Biochemist: The target is arsenate reductase from Pseudomonadota, with this sequence: MPEIKIFHNPRCSKSRAALSLLEERGIAAEVVKYLDTPPDLSELKDIFNKLGLASARGMMRVKDDLYKELGLDNPNLDNDALLRAIADHPALLERPIVLANGKAAVGRPLENIEAVL

The starting minibinder is: HSAKFYKKKMKEQMKKIDELIKKVPPKDRRLQQHISNFRFYLNELKRLGKYDPSVSAELIEDGEDYIDYIEKLLQ

Here is the predicted structure of the unmutated complex.
Amino acid sequence: MPEIKIFHNPRCSKSRAALSLLEERGIAAEVVKYLDTPPDLSELKDIFNKLGLASARGMMRVKDDLYKELGLDNPNLDNDALLRAIADHPALLERPIVLANGKAAVGRPLENIEAVL
Amino acid sequence: HSAKFYKKKMKEQMKKIDELIKKVPPKDRRLQQHISNFRFYLNELKRLGKYDPSVSAELIEDGEDYIDYIEKLLQ
């Protein structure tokens, strides 16, 4: 049975909306509060691959002050460097992210999640 | 005051709210004062955001999301 997982921040309204969607559908998802239990680099690579992203920036909070402070807009940084930055600084992770059926979606907009359920 | 000042003040209030919300009833005067202060600093950042590009839409959204979260906890 495919495991359904949500990378969740309860302080984020879009993350709360995604969790509510799963609950309304009766889906028993593993809830990962990623600021408390950060994904390691291996997990981040899995998310990256399942999202089908060309750039790890697609799973990052690129408008956040931390992203700017760390100089992550540098075009010479490759995906491994960006994923490692998320591993070192979990607050960089865009949220919510749902893993379902061997795929992943960033719930921005929320409808992206429905496409992988 | 500057966007940097208000960002710092808002973060300070958030830390105090986070500490108190676990320990005191919802109508505790100190808790309510820190929430009021947070709202004030957030509103000042919204006003400055009309002119100051360092005040991103994401910063404002995060502040709004936090207040919504706190209000739901206090219900």

Structural biologist: All the structures and binding effects here are computed rather than measured, so they may be mistaken.

Biochemist: Tell me whether p.Asp18Glu with p.Asp65Trp leaves the binder's predicted binding better or worse.

Structural biologist: Far worse. Originally, binder Asp18 in helix 1 forms a salt bridge with target Arg11. Binder Asp65 in helix 3 sits against target Cys12 and Ser13, hydrogen-bonding to Ser13, including its backbone. The variant has no reliable placement, perhaps because tryptophan is bulky and cannot accept those bonds.

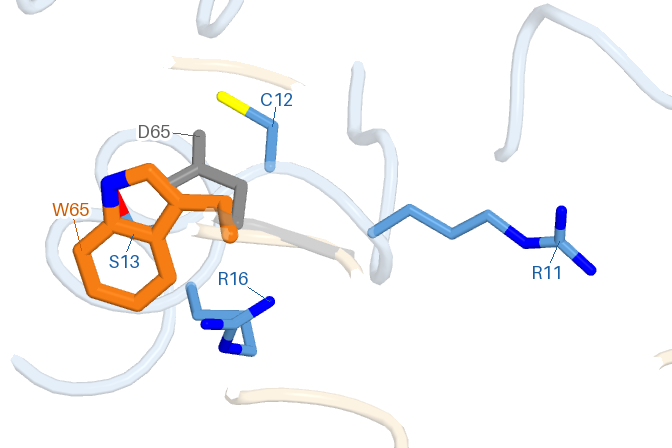
p.Asp65Trp, overlaid on the earlier pose near target Arg11, Cys12, Ser13 and Arg16, with the old side chain gray, the new orange and target residues blue. Throughout, dashed lines are the polar contacts of just the one model drawn; the text follows the consensus of the predictions, so the two can differ.

Biochemist: Are p.Asp18Ser, p.Glu58Phe and p.Asp62Leu together an upgrade?

Structural biologist: No, a large predicted downgrade, with no dependable binding mode. In helix 3, binder Glu58 pairs with target Arg61, and binder Asp62 with target Arg61 and Arg95. Removing these acids along with Asp18 plausibly leaves the arginines without partners.

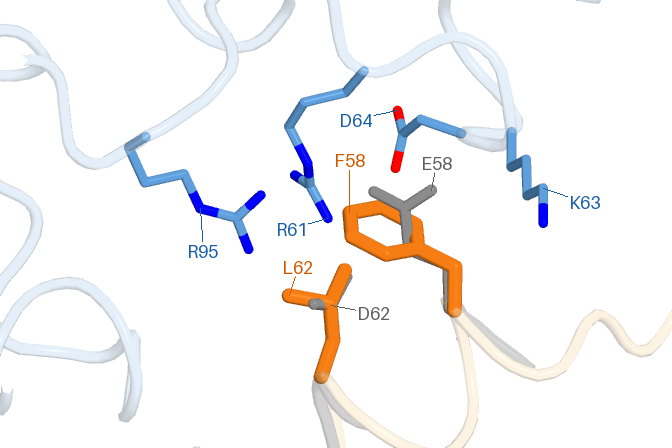
p.Glu58Phe and p.Asp62Leu, overlaid on the earlier pose beside target Arg61, Lys63, Asp64 and Arg95.

Biochemist: Would you expect p.Ser56Gln with p.Asp68Ala to destabilise the complex?

Structural biologist: Yes, probably severely, and its arrangement becomes uncertain. Binder Ser56, in a loop, only grazes target Lys63, while Asp68 in helix 3 forms a salt bridge with target Arg16. Alanine cannot keep that bridge, though the longer glutamine could also be responsible.

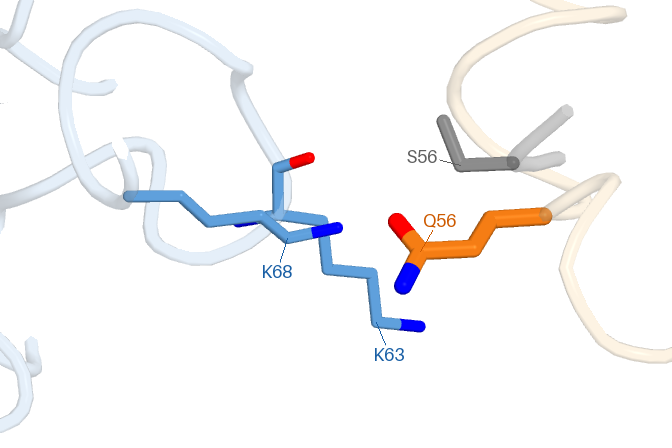
p.Ser56Gln, with target Lys63 and Lys68.

Biochemist: What is the expected outcome of p.Tyr66Glu with p.Tyr69Leu?

Structural biologist: Probably greatly diminished binding. Both helix 3 tyrosines rest against target Arg11, and Tyr69 also meets target Pro10. Aromatic faces suit arginine and proline, so losing both rings may explain why no convincing complex emerges.

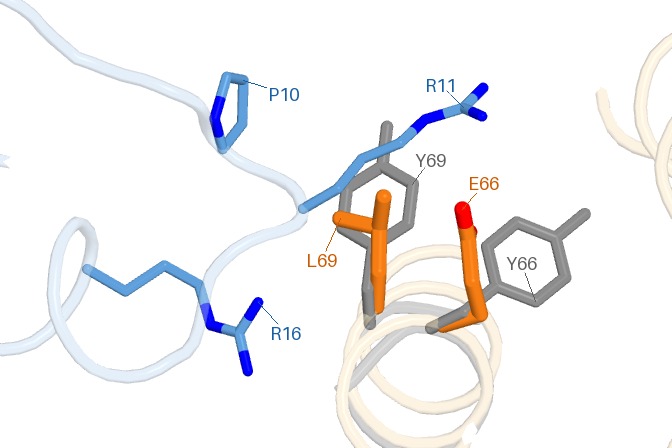
p.Tyr69Leu and p.Tyr66Glu, overlaid on the earlier pose near target Pro10, Arg11 and Arg16.

Biochemist: Do p.Asp18Trp, p.Ser56Thr and p.Glu58Ser make predicted binding better or worse?

Structural biologist: Much worse, with the binder's position unresolved. The acids facing target Arg11 and Arg61 both go, and serine may be too short to lean on target Lys63 as Glu58 does. Threonine's effect can't be separated out.

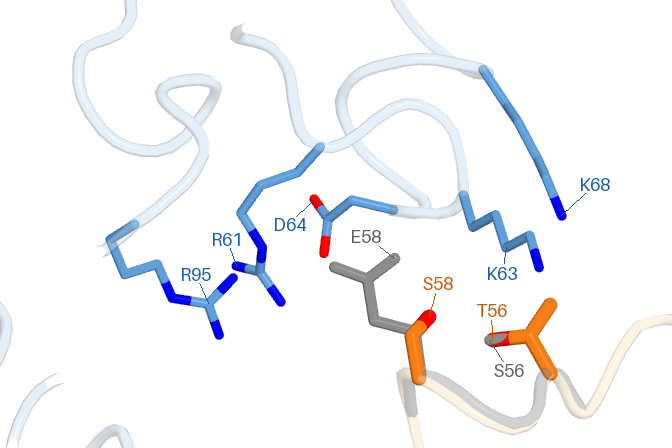
p.Glu58Ser and p.Ser56Thr, overlaid on the earlier pose among target Arg61, Lys63, Asp64, Lys68 and Arg95.

Biochemist: Is p.Asp18Glu with p.Glu58Lys an upgrade?

Structural biologist: No, a steep predicted downgrade, without a trustworthy fit. Binder Glu58 lies close to the like-charged target Asp64, which lysine might suit, but lysine would also face the positive target Arg61 and Lys63. Position 18 keeps its charge, though its added length could matter.

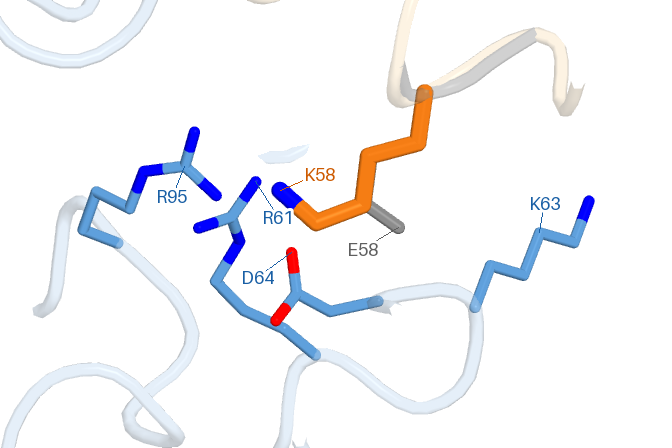
p.Glu58Lys, overlaid on the earlier pose beside target Arg61, Lys63, Asp64 and Arg95.

Biochemist: Would p.Asp18Lys with p.Glu58Gln destabilise the complex?

Structural biologist: Yes, likely by a lot, and no clear binding mode remains. Lysine puts a positive charge where the binder pairs with target Arg11, while glutamine gives up the bridge to target Arg61. The starting binder is still the working design.

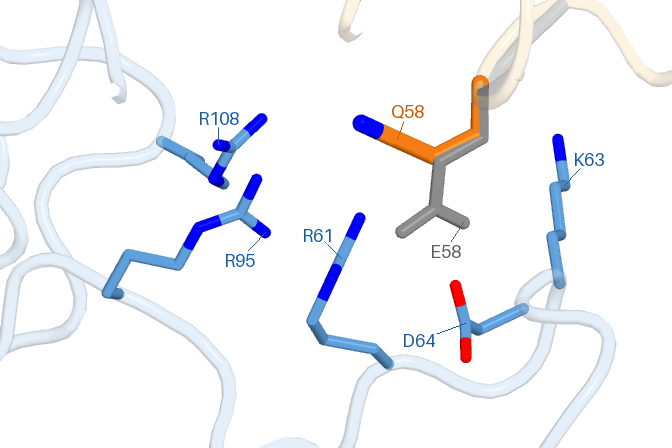
p.Glu58Gln, overlaid on the earlier pose near target Arg61, Lys63, Asp64, Arg95 and Arg108.

Biochemist: What do you expect from p.Asp68Gln with p.Lys72Met?

Structural biologist: Probably improved binding. Binder position 68 trades its salt bridge with target Arg16 for a hydrogen bond. A turn along helix 3, Lys72 holds a positive charge near that arginine, whereas methionine lies against it. Replacing repulsion with packing is a plausible gain, though neither change is isolated. Both enter the working design.

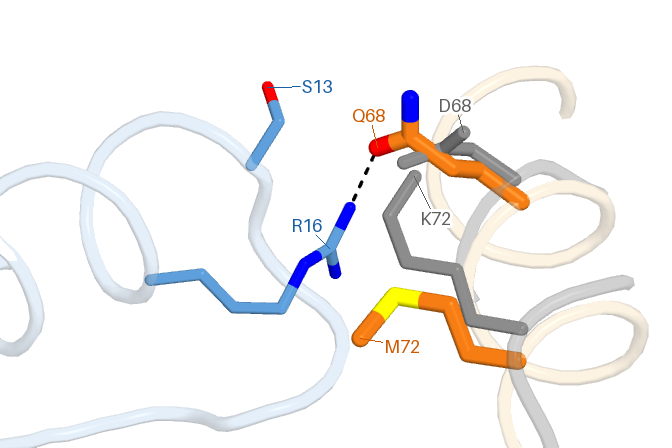
p.Asp68Gln and p.Lys72Met, with target Ser13 and Arg16.

Biochemist: Tell me whether p.Asp18Tyr with p.Asp65Ser improves or worsens predicted binding.

Structural biologist: It worsens sharply, and the binder can't be placed reliably. Tyrosine cannot form the salt bridge with target Arg11. Serine can hydrogen-bond, but lacks the charge and reach that aspartate brings to target Ser13.

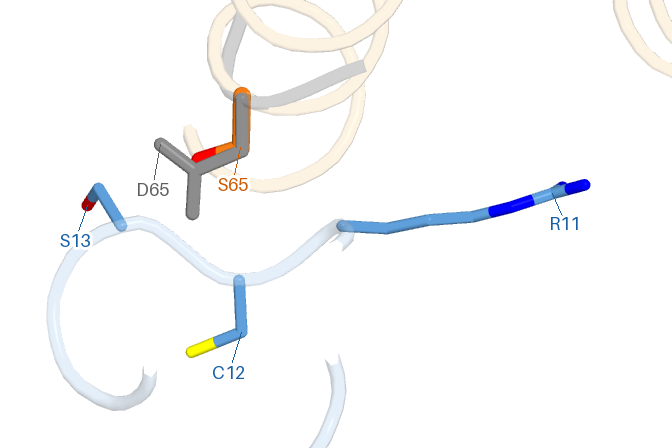
p.Asp65Ser, overlaid on the earlier pose beside target Arg11, Cys12 and Ser13.

Biochemist: Are p.Ile21Val, p.Glu58Asn and p.Tyr66Gln an upgrade on the working design?

Structural biologist: Yes, a predicted upgrade, and all three carry forward. Binder Asn58 loses the salt bridge but nestles against target Arg61 and Lys63, and hydrogen-bonds to target Asp64, apparently turning repulsion into attraction. Binder Gln66 stays against target Arg11 and adds a hydrogen bond, while binder Ser56 gains one to the target Lys63 backbone. Position 21, in helix 1, has no consistent contact before or after. The credit can't be divided.

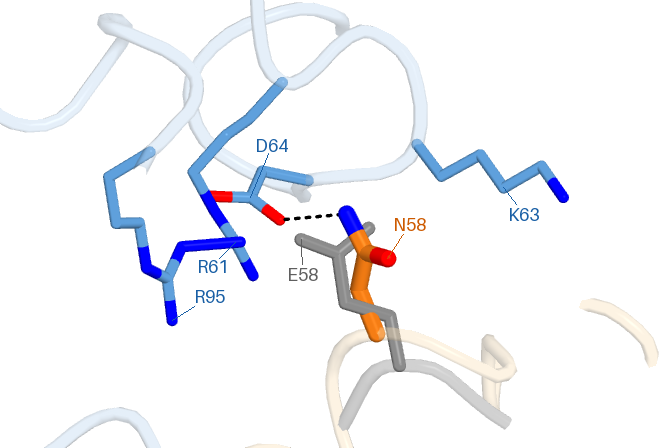
p.Glu58Asn, with target Arg61, Lys63, Asp64 and Arg95.

Biochemist: Would you expect p.Asp18Glu, p.Val21Ser and p.Asn58Tyr to destabilise the complex?

Structural biologist: Yes, likely greatly, leaving its geometry in doubt. Tyrosine may be too large for Asn58's place beside target Asp64. Serine could weaken the binder's own helix 1, and the acid facing target Arg11 is lengthened too.

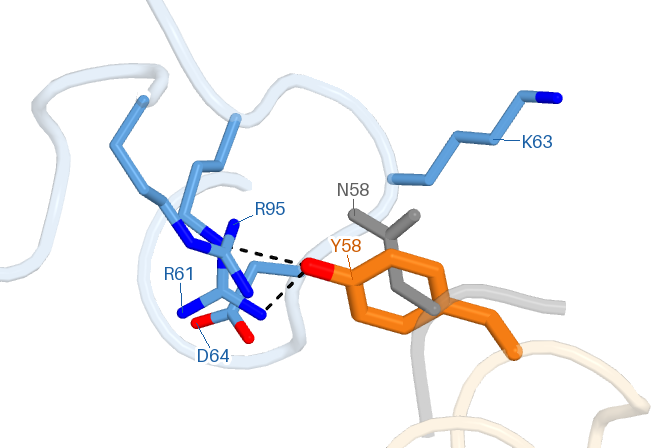
p.Asn58Tyr, with target Arg61, Lys63, Asp64 and Arg95.

Biochemist: What is the expected outcome of p.Met14Glu with p.Leu59Asp?

Structural biologist: Probably improved binding, and both join the working design. In helix 1, binder Met14 only brushes target Arg11, whereas glutamate forms a salt bridge with it. That may outweigh two apparent costs. Binder position 59 in helix 3, previously without a lasting contact, now puts an acid near the target's Asp65, and binder Gln66 loses its packing against Arg11.

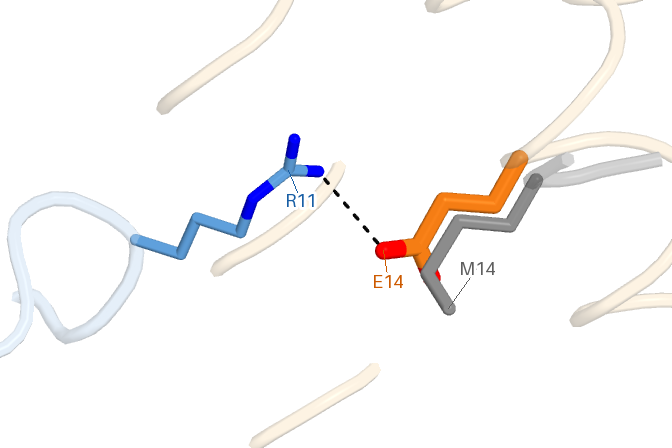
p.Met14Glu, with target Arg11.

Biochemist: Does p.Glu14Gln with p.Gln68Ile leave predicted binding better or worse?

Structural biologist: Neither; it looks about equal, so the working design stays. Binder Gln14 loses the bridge and merely skims target Arg11. Binder Ile68 loses the hydrogen bond to target Arg16 and only lightly meets it and Ser13. The contacts don't explain the tie, which cautions against calling either interaction essential.

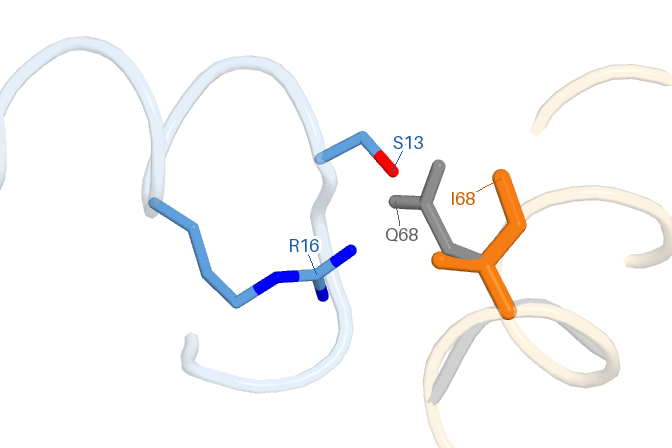
p.Gln68Ile, with target Ser13 and Arg16.

Biochemist: Is p.Ala57Ser with p.Asp65Glu an upgrade?

Structural biologist: No, a large predicted downgrade. Yet binder position 57 in helix 3 goes from grazing target Lys63 to hydrogen-bonding with it, and Glu65 keeps aspartate's contacts with target Cys12 and Ser13. The contacts don't account for the drop; the longer side chain might fit only with strain.

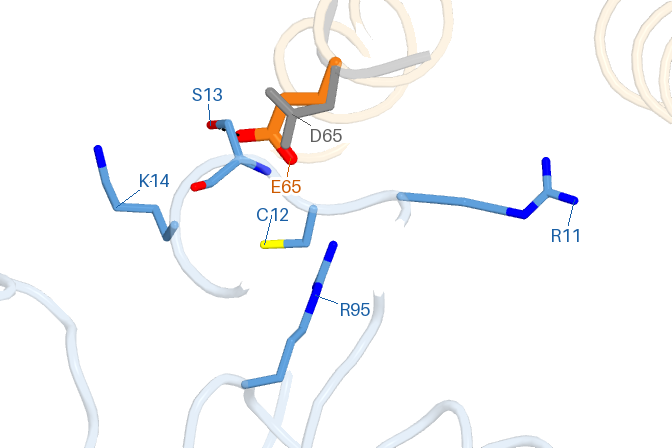
p.Asp65Glu, with target Arg11, Cys12, Ser13, Lys14 and Arg95.

Biochemist: Would p.Asp62Glu with p.Asp65Asn destabilise the complex?

Structural biologist: Yes, probably badly, with no credible arrangement left. Glutamate lengthens the binder acid that bridges target Arg61 and Arg95, and asparagine removes the charge beside target Ser13. Both are conservative, suggesting that exact length or charge matters at one position at least.

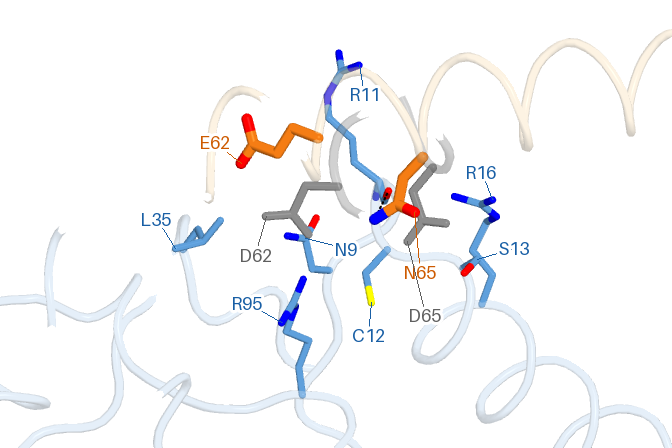
p.Asp65Asn and p.Asp62Glu, among target residues including Cys12, Ser13 and Arg95.

Biochemist: What do you expect from p.Ser56Ala with p.Glu61Asn?

Structural biologist: Probably far weaker binding, and the placement is unreliable. Alanine lacks the hydroxyl of binder Ser56, which now sits against target Lys63 and bonds to its backbone. Binder Glu61 in helix 3 forms a salt bridge with target Arg108, which asparagine cannot. Either loss might suffice.

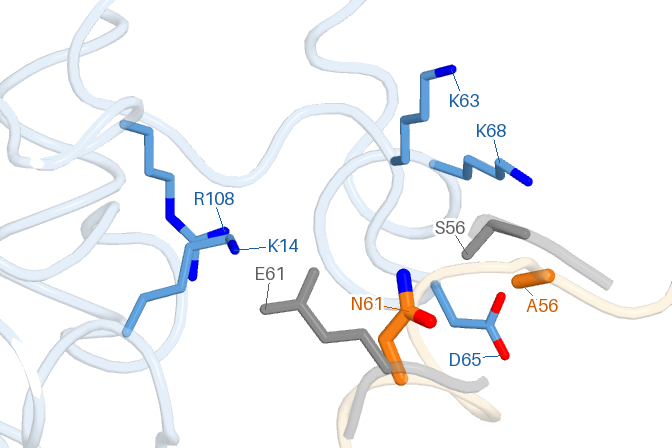
p.Glu61Asn and p.Ser56Ala, with target Lys14, Lys63, Asp65, Lys68 and Arg108.

Biochemist: Tell me whether p.Ala57Arg, p.Asn58Tyr and p.Glu61Gln help or hurt predicted binding.

Structural biologist: They hurt greatly, and no well-defined complex results. Arginine brings positive charge near target Lys63, tyrosine replaces the compact partner of target Asp64, and glutamine neutralises the partner of target Arg108. Any could contribute.

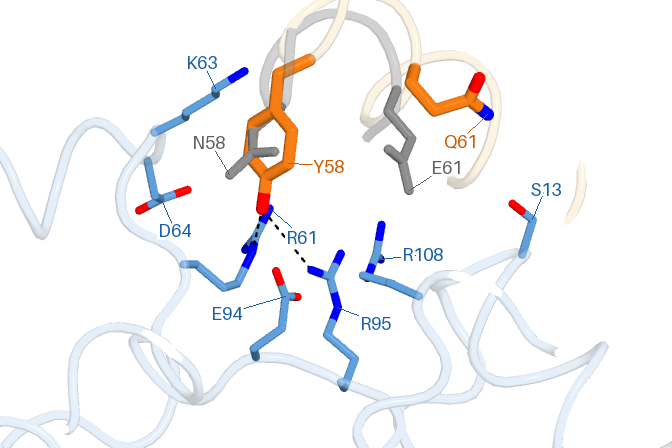
p.Asn58Tyr and p.Glu61Gln, among target residues including Arg61, Lys63, Asp64 and Arg108.

Biochemist: Is p.Ala57Gly with p.Tyr69Trp an upgrade?

Structural biologist: No, a sideways move in the predictions, so neither is kept. Glycine loses only a faint touch on target Lys63, and tryptophan covers target Pro10 and Arg11 as tyrosine does. Either ring seems to serve.

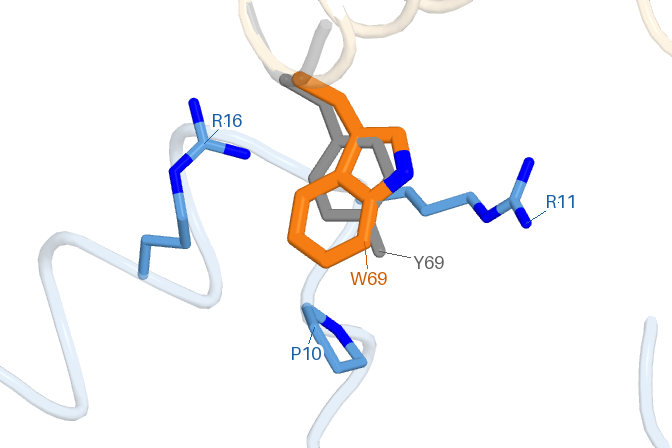
p.Tyr69Trp, with target Pro10, Arg11 and Arg16.

Biochemist: Would you expect p.Glu14Asp with p.Asp65Val to destabilise the complex?

Structural biologist: Yes, likely severely, with no settled binding mode. The shorter acid may not reach target Arg11, and valine's side chain cannot hydrogen-bond to target Ser13. I suspect valine more, since losing Glu14's bridge is tolerated in the glutamine design.

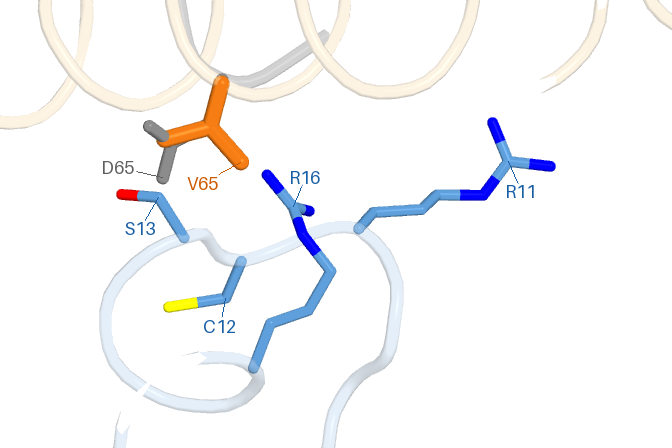
p.Asp65Val, overlaid on the earlier pose near target Arg11, Cys12, Ser13 and Arg16.

Biochemist: Which design comes out best overall?

Structural biologist: The working design, carrying p.Met14Glu, p.Ile21Val, p.Glu58Asn, p.Leu59Asp, p.Tyr66Gln, p.Asp68Gln and p.Lys72Met. It is predicted to bind far better than the start, with a confidently modelled interface. Its sequence is: HSAKFYKKKMKEQEKKIDELVKKVPPKDRRLQQHISNFRFYLNELKRLGKYDPSVSANDIEDGEDQIQYIEMLLQ

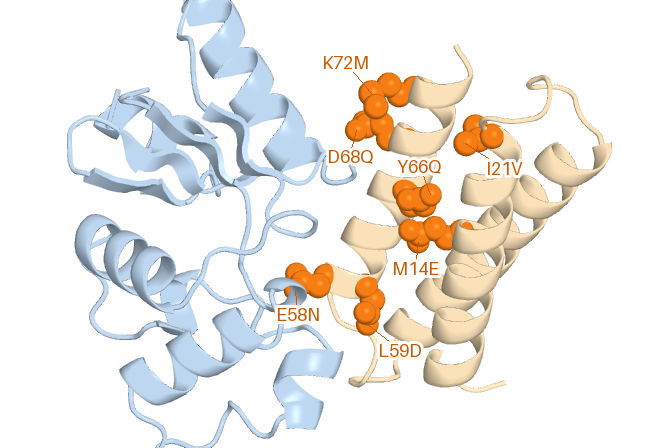
The whole final complex, with the target pale blue, the binder pale orange and side chains that differ from the start as orange spheres.

Biochemist: So what does this target want from a binder?

Structural biologist: The predictions favor acids facing its arginines, mostly from helix 3: binder Asp62 for target Arg61 and Arg95, Glu61 for Arg108, and Asp18 and perhaps Glu14 for Arg11. They also favor binder Asp65 against target Cys12 and Ser13. Every design replacing binder Asp18, Glu61, Asp62 or Asp65 fares far worse, although always with other changes alongside.

Where charges are mixed, neutral polar groups look suitable: binder Asn58 for target Asp64, and Ser56 for the Lys63 backbone. Binder Lys7 pairs with the target's Asp65 but is never varied. Around target Pro10 and Arg11, the predictions favor an aromatic ring at binder 69 and accept glutamine at 66. Beside target Arg16, they favor methionine at binder 72 with glutamine or isoleucine at 68.

They argue against positive side chains facing the target's arginines, bulky rings at binder 58, and assuming that a longer or neutral stand-in can do an aspartate's job.